# Shaping a nanobody against a TetR family regulator

The surface in question is a mostly helical patch on a TetR family transcriptional regulator from Actinomycetes, where hydrophobic side chains lie among charged ones. The binder is a nanobody of 123 residues. Every structure and outcome here is computed, and none has been measured.

Target sequence: MALLWGIDERAKRGPKPGISVDRIVFTAIGIADAEGLEAVSMRKIAGHLGVGTMSLYRHVPGKAELLDLMLDGVGSIEPEDAEHLRSQPTWRDRMRELAHSFWEHYLAHPWLLHVDQGRPVLGPNGLDSFELALSVFDGLLLTDQEKVGFITSLDSTAAGLARVHVNAKQAEARTGISDQEFWEAQSPALESAMESGRYPRIASLADDSFSALDEETFTFAMDRMLDGLEVLIEHRRKTGWTPPPAGARVFDEECREGETV

Starting nanobody: QVQLQESGGGLVQAGGSLRLSCTTSGLTLEKYALSWFRQAPGEEREFVGAILGGSSVTDYADSVKGRFTISRDNAKNTFYLQMNSLKTEDTAVYYCAAARKEPWSPDGPYDYWGQGTQVTVSS

Co-folded model of the target and the binder:
């Protein structure tokens, strides 16, 4: 925790030139982005920085702490990106920008797709990012649970679809075989199965049904999630809905009316 | 052929702001660590800061933290140095540089360099 917030008792004596927690984390993220998380080691980081491994342990006690710092490190927000998001004209445009930033985030740091983030680390970059994400809901007629749940749903959808995309790219790089070539090699077995009559829905799929399993699929899913949220907000606006008292965690009974449409 | 070219340098009063651009050609920014360096007369070239291409992950020299911000625009093949709260000691020739992420160090070596742009901060 103290390392995430820059509260390090060793920092009171002044840092030595050329090494800092920030530089160690920057280097570690660079290795992870280029070669995967498994390539990250204290020895490799030390080699990149031109220092002994003992010097690193003075700043970061171990790999678990380093991973926490890396997870927060990738959450940093460029001021221009935050300004761009805020400048979008509607809440829906801001939400689209936020959702695409989640997609781009996983593509930039594919190793995130293989890290358990069920208990998010409470660092300054993560808090700044979450604060910015919550700001998109300013003035919208939603409960706090609904805001957090929607952000989580967008993020989970981005991660799930990004994993499919990244895995396909990595398979091609590893094997030298494109997705098209891989599926063409499967064709004879699939033809037999499709002719069996067991799979009528699969057999009827257009040849290009899988060609858009990427950002276009994410955009489609995101837009449908935004459509549903807009229906809820508009209904609440028309019916004079007000948020529950502070600290209450209740399901809004009005949400059930949307289920019949 | 790879080329890097800085722009946006000039004269500015202390406390002022200036934005430098590094326009690249022949690079896929996502594969590179993208950096700014500076060199004052009679001094060694000094690391200013870096951004990992394709992301918002940055690292800065202590002397500029909180005042300088690096960003990039992959669509324009350009990365930037926003310099705020400028001091007279920031006067230097500023260089942009790029290195493949492996093997790589913030201090160098870098594969490609721009020609430099002068920044002068008057009191």

Residues are numbered sequentially along each chain, without an antibody numbering scheme. Every change is in the binder, and each mutant is built on the current lead and compared with it. The starting nanobody, our first lead, has no reliably modelled position on the target.

## The CDR loops and the helical face

Suppose K101M and S105H are introduced into CDR3. What happens to binding?

Prediction: It likely improves, and this mutant becomes the current lead. The binder now takes a definite position, with its Met101 against target Gly30, Ile31 and His48, while its His105 finds no lasting partner. Uncharged, flexible methionine plausibly suits this patch better than lysine, though the two changes are not tested apart.

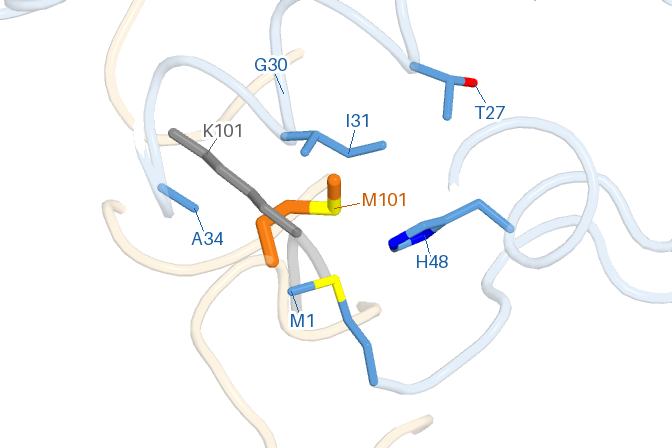
K101M near target Gly30, Ile31 and His48, with the old side chain gray, the new one orange and target residues blue. Throughout, dashed lines are the polar contacts of just the one model drawn; only those that persist from model to model count as bonds in the text.

Would a mutant with L52I in CDR2 and Y110F in CDR3 bind better or worse than the current lead?

Prediction: Much worse, so neither is kept. In the lead, binder Leu52 rests on target Phe26, Ile29 and Gly30, and binder Tyr110 on target Met1 and Ala2. The mutant cannot be placed reliably. Moving leucine's branch toward the backbone may spoil the fit, but losing the tyrosine hydroxyl could also matter.

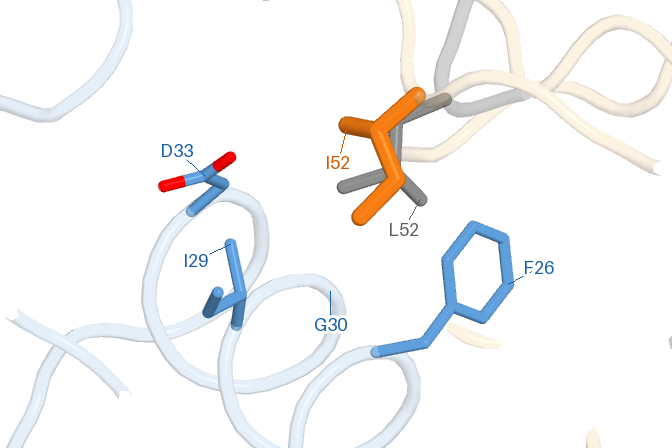
L52I beside target Phe26, Ile29 and Gly30.

Rank A33V in CDR1, paired with Y110F, against the current lead: which binds more strongly?

Prediction: The lead, by a wide margin. Binder Ala33 lies against target Trp5 and Phe26, and the mutant has no dependable placement. Valine may crowd those rings, although Y110F, shared with the previous mutant, could explain both results.

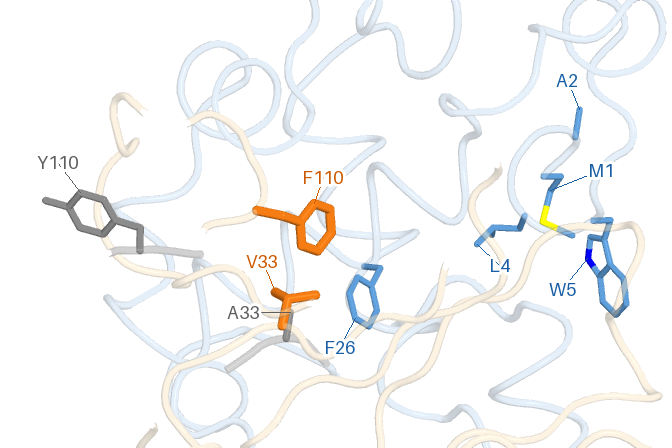
A33V and Y110F with target Met1, Ala2, Trp5 and Phe26.

In which direction does G54K, in CDR2, push binding?

Prediction: Sharply downward, and glycine stays. Binder Gly54 only grazes target Ala108, yet with lysine the modelled complex becomes uncertain. The loop may need glycine's backbone freedom, or lack room for a long side chain.

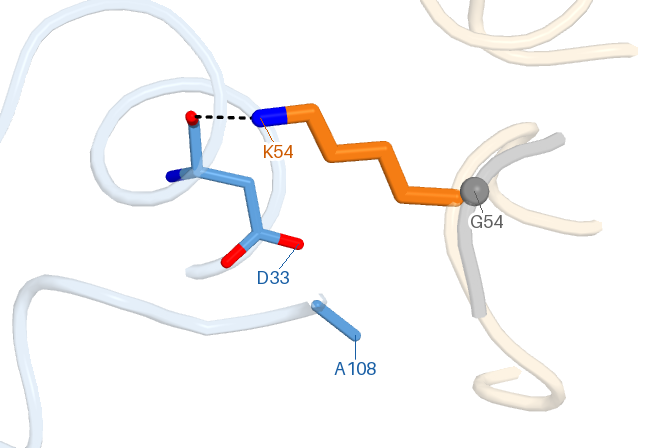
G54K near target Asp33 and Ala108.

Would Y110R leave the nanobody binding any differently?

Prediction: Yes, more weakly, so it is dropped. Binder Tyr110 leans on target Met1 and Ala2, whereas the arginine mutant finds no settled position. A positive charge may sit poorly beside those nonpolar residues.

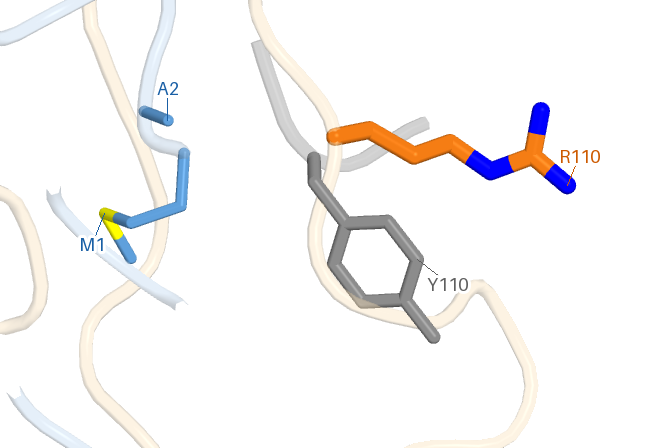
Y110R next to target Met1 and Ala2.

Is binding enhanced by W104Y in CDR3?

Prediction: Yes, and this mutant becomes the current lead. The binder shifts on the target, but neither tryptophan nor tyrosine holds a consistent contact, so the contacts do not explain the gain.

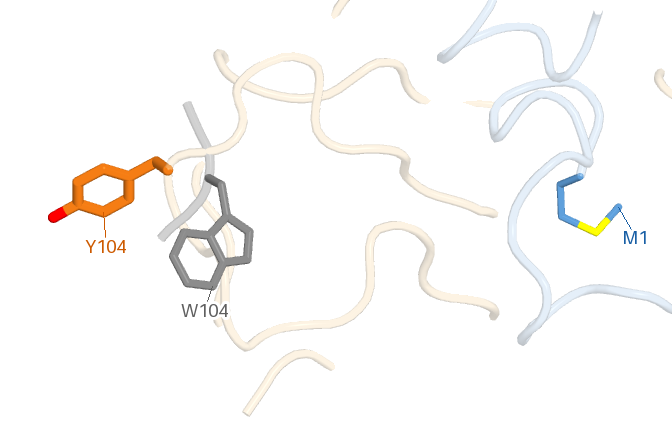
W104Y with target Met1.

## The charged rim and the CDR3 loop

Suppose A33V is introduced with D59Y in CDR2. What happens to binding?

Prediction: It probably weakens, and the lead stands. Binder Tyr59 keeps the aspartate's contacts with target Asp22, Arg23 and Phe26 while removing a like-charge pairing with Asp22, and binder Val33 still meets Phe26. However, the nanobody moves: its Phe47 leaves target Arg23, and its Met101 leaves target Thr27 and His48, although its Tyr104 reaches His48. Those losses may outweigh the relieved repulsion.

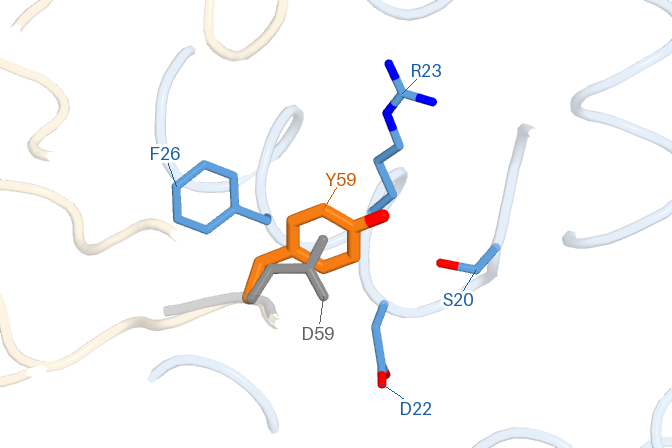
D59Y among target Asp22, Arg23 and Phe26.

Would P103Y with P109E, both in CDR3, bind better or worse than the current lead?

Prediction: Neither; about the same, and the lead is retained. Binder Pro103 rests on target Glu35, whereas Tyr103 just brushes target His48, and position 109 has no regular partner either way. The nanobody shifts, gaining a salt bridge from its Arg19 to target Glu80 and a backbone hydrogen bond from its Ser56 to target Ser76. Its Tyr104 reaches target Phe26, but its Ala33 leaves that ring and its Met101 leaves target Thr27. Gains and losses seem to cancel.

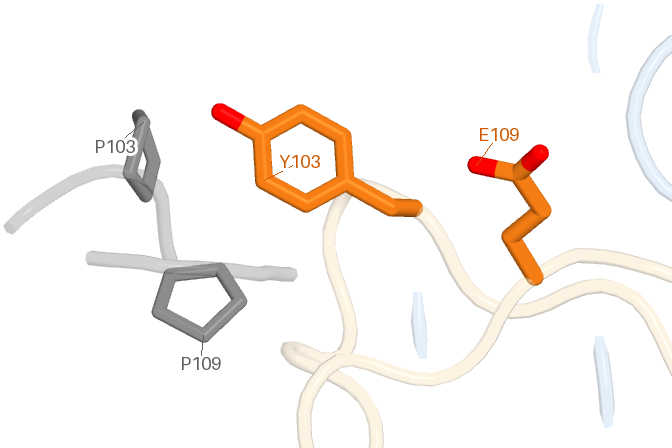
P103Y and P109E, with no target residue close enough to draw.

Rank S56R in CDR2, paired with D107N in CDR3, against the current lead: which binds more strongly?

Prediction: The mutant appears stronger and becomes the current lead. Binder Ser56 scarcely reaches target Glu78, but in a shifted arrangement the longer, positive Arg56 forms a salt bridge with target Asp81. Position 107 has no stable contact before or after. The bridge is an appealing explanation, though D107N may contribute.

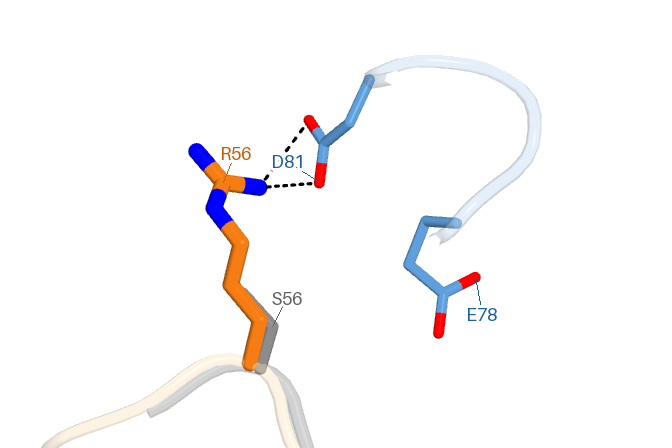
S56R facing target Glu78 and Asp81.

In which direction does G54R, together with R100T in CDR3, push binding?

Prediction: Steeply downward, so both are discarded. Where glycine skims target Ala108, binder Arg54 lies against target Asp33 and hydrogen-bonds to its backbone. Position 100 stays at the fringe of target His48. The added contacts do not explain the loss, but G54K also suggests a cost to replacing this glycine.

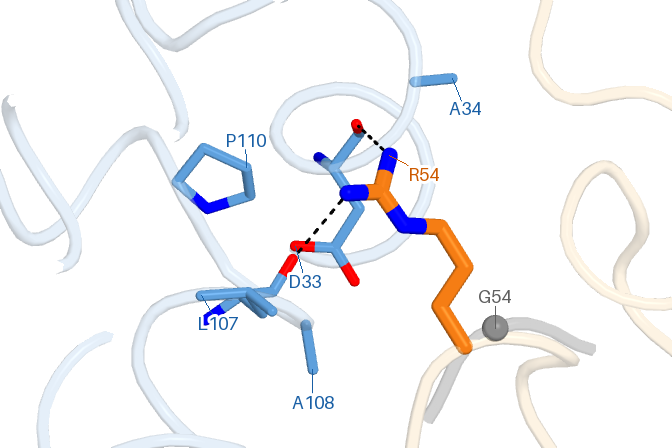
G54R near target Asp33, Ala34 and Ala108.

Would P103N with Y110Q leave the nanobody binding any differently?

Prediction: Yes, far more strongly, and this mutant becomes the current lead. Binder position 103 gives up its contact with target Glu35, while position 110, already out of steady contact, stays so. The gains lie elsewhere: binder Val57 meets target Phe26, the backbone of binder Tyr60 hydrogen-bonds to target Arg23, and binder Met101 reaches target Ala34. Binder Ala33 leaves Phe26, and binder Asp59 escapes the like charge of target Asp22. The pair may let the loops settle better, but neither change can claim the credit alone.

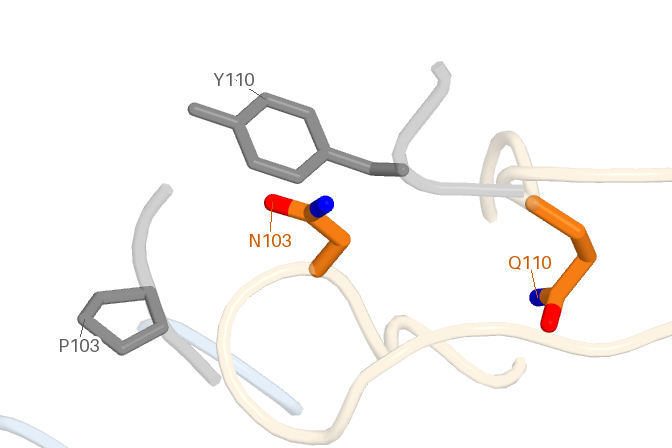
P103N and Y110Q, with no target residue within drawing range.

## Contacts from CDR2 and CDR3

Is binding enhanced by M101S with H105D?

Prediction: No, it is diminished, and the lead stands. Binder Met101 spans target Thr27, Gly30, Ile31 and Ala34, whereas serine reaches only Gly30. Binder His105 now lies against target His48, which aspartate hardly touches. Binder Pro106 also loses target Leu49. Despite some new contacts elsewhere, the smaller side chains probably cover this surface too thinly.

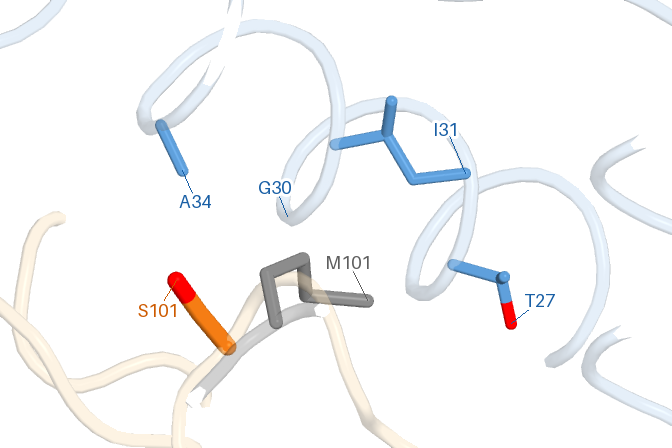
M101S over target Thr27, Gly30, Ile31 and Ala34.

Suppose D59S is introduced alone. What happens to binding?

Prediction: It probably weakens, so aspartate stays. In this lead, binder Asp59 forms a salt bridge with target Arg23 and touches Phe26. Serine keeps Phe26 and hydrogen-bonds to target Asp22, but gives up the bridge. The backbone bond of binder Tyr60 moves from Arg23 to Asp22, and binder Val57 loses Phe26. The negative charge seems to hold this stretch in register.

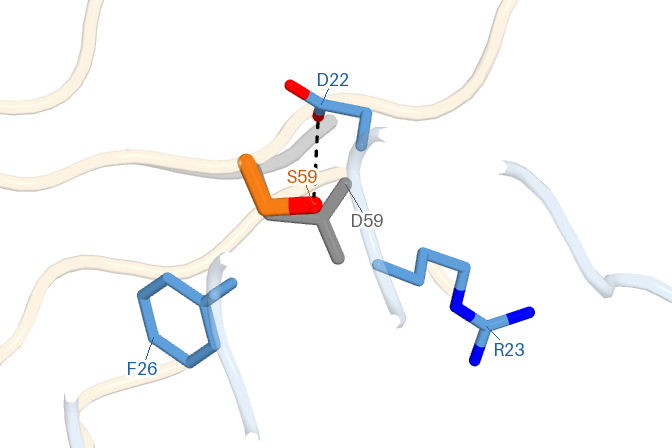
D59S beside target Asp22, Arg23 and Phe26.

Would G54R with E102K in CDR3 bind better or worse than the current lead?

Prediction: Much worse, and neither is carried forward. Binder Gly54 and Glu102 only skim target Ala108 and His48 respectively, yet the mutant has no trustworthy placement. Losing the glycine is again a suspect, though the charge reversal may add to the damage.

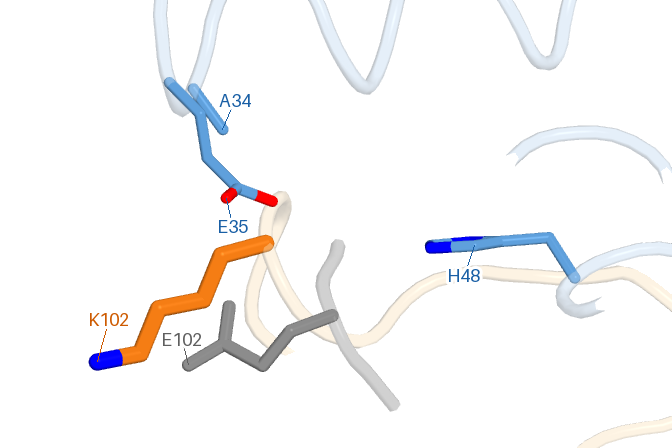
E102K near target Ala34, Glu35 and His48.

Rank S55T with D59T, both in CDR2, against the current lead: which binds more strongly?

Prediction: The lead, by far. Binder Thr55 makes fuller contact with target His109 than serine does, but binder Thr59 trades the Arg23 salt bridge for a hydrogen bond to target Asp22. As the nanobody shifts, it also loses the bond from its Tyr60 to Arg23 and the salt bridge from its Lys65 to Asp22. This echoes D59S, although S55T may share the blame.

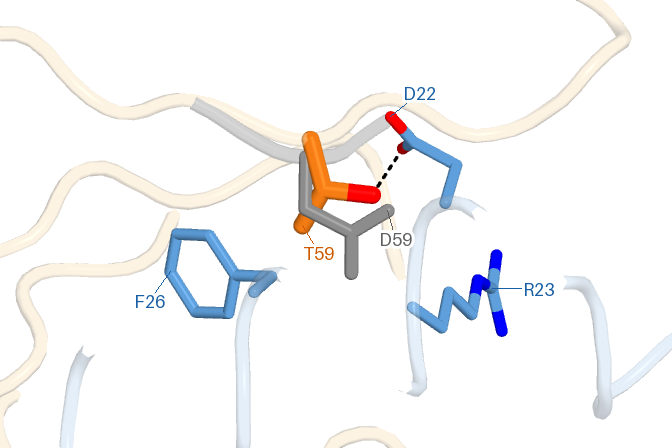
D59T with target Asp22, Arg23 and Phe26.

In which direction does T58V, in CDR2, push binding?

Prediction: Nowhere; it stays about level, and the lead keeps threonine. These similarly shaped side chains both make only glancing contact with target Phe26, so the hydroxyl appears to matter little.

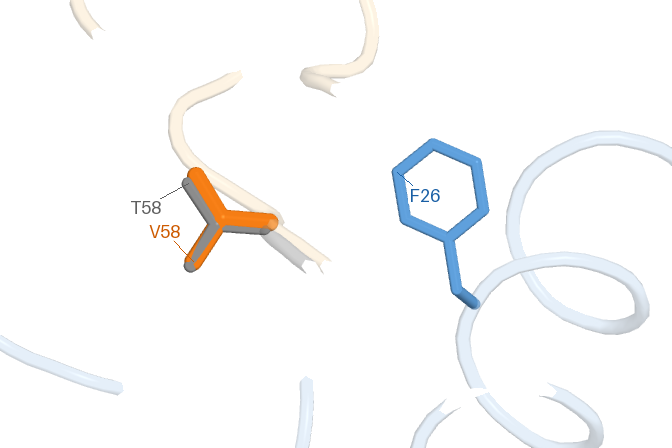
T58V near target Phe26.

Would V57A in CDR2, with Y104F, leave the nanobody binding any differently?

Prediction: Yes, far more weakly, so both are dropped. Binder Val57 nestles against target Phe26, Ile29 and Val74, while binder Tyr104 touches Phe26 and makes a backbone hydrogen bond with target His48. The mutant cannot be positioned with confidence. Alanine probably leaves a hydrophobic gap, but the missing tyrosine hydroxyl may count too.

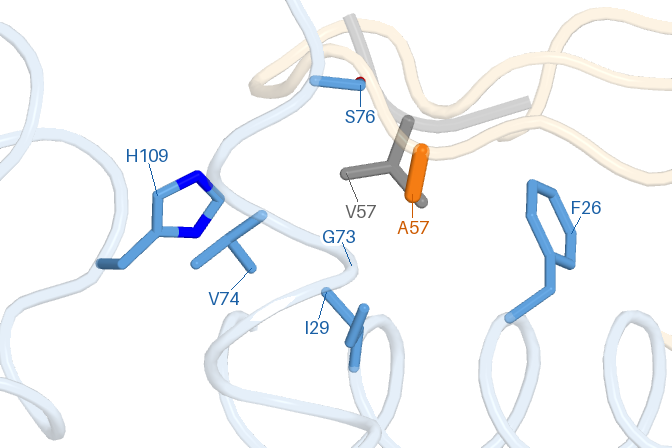
V57A among target Phe26, Ile29 and Val74.

## The interface as a whole

The best design overall carries K101M, S105H, W104Y, S56R, D107N, P103N and Y110Q. It has a confidently modelled interface and is predicted to bind far better than the start.

Final nanobody: QVQLQESGGGLVQAGGSLRLSCTTSGLTLEKYALSWFRQAPGEEREFVGAILGGSRVTDYADSVKGRFTISRDNAKNTFYLQMNSLKTEDTAVYYCAAARMENYHPNGPQDYWGQGTQVTVSS

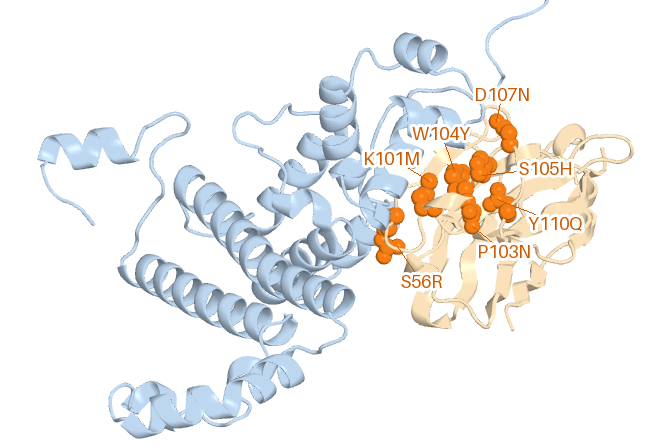
The whole final complex, with the target pale blue, the binder pale orange and side chains that differ from the start as orange spheres.

The predictions favor hydrophobic cover centered on target Phe26, supplied by binder Ala50, Leu52, Val57 and Tyr104. Beside it, a long nonpolar side chain such as binder Met101 covers the target from Thr27 to Ala34, while binder His105 and Pro106 rest on target His48 and Leu49.

Around that center, they favor complementary charges: binder Arg56 for target Asp81, binder Lys65 for target Asp22, and binder Asp59 for target Arg23, which binder Phe47 and the Tyr60 backbone also engage. Neutral, polar residues suit binder positions 103 and 110 as a pair, even without direct contact.

They argue against long positive side chains in place of binder Gly54 and against removing the charge at 59. Less certainly, since these changes come in pairs, they also disfavor valine at 33, isoleucine at 52 and smaller side chains at 57 or 101.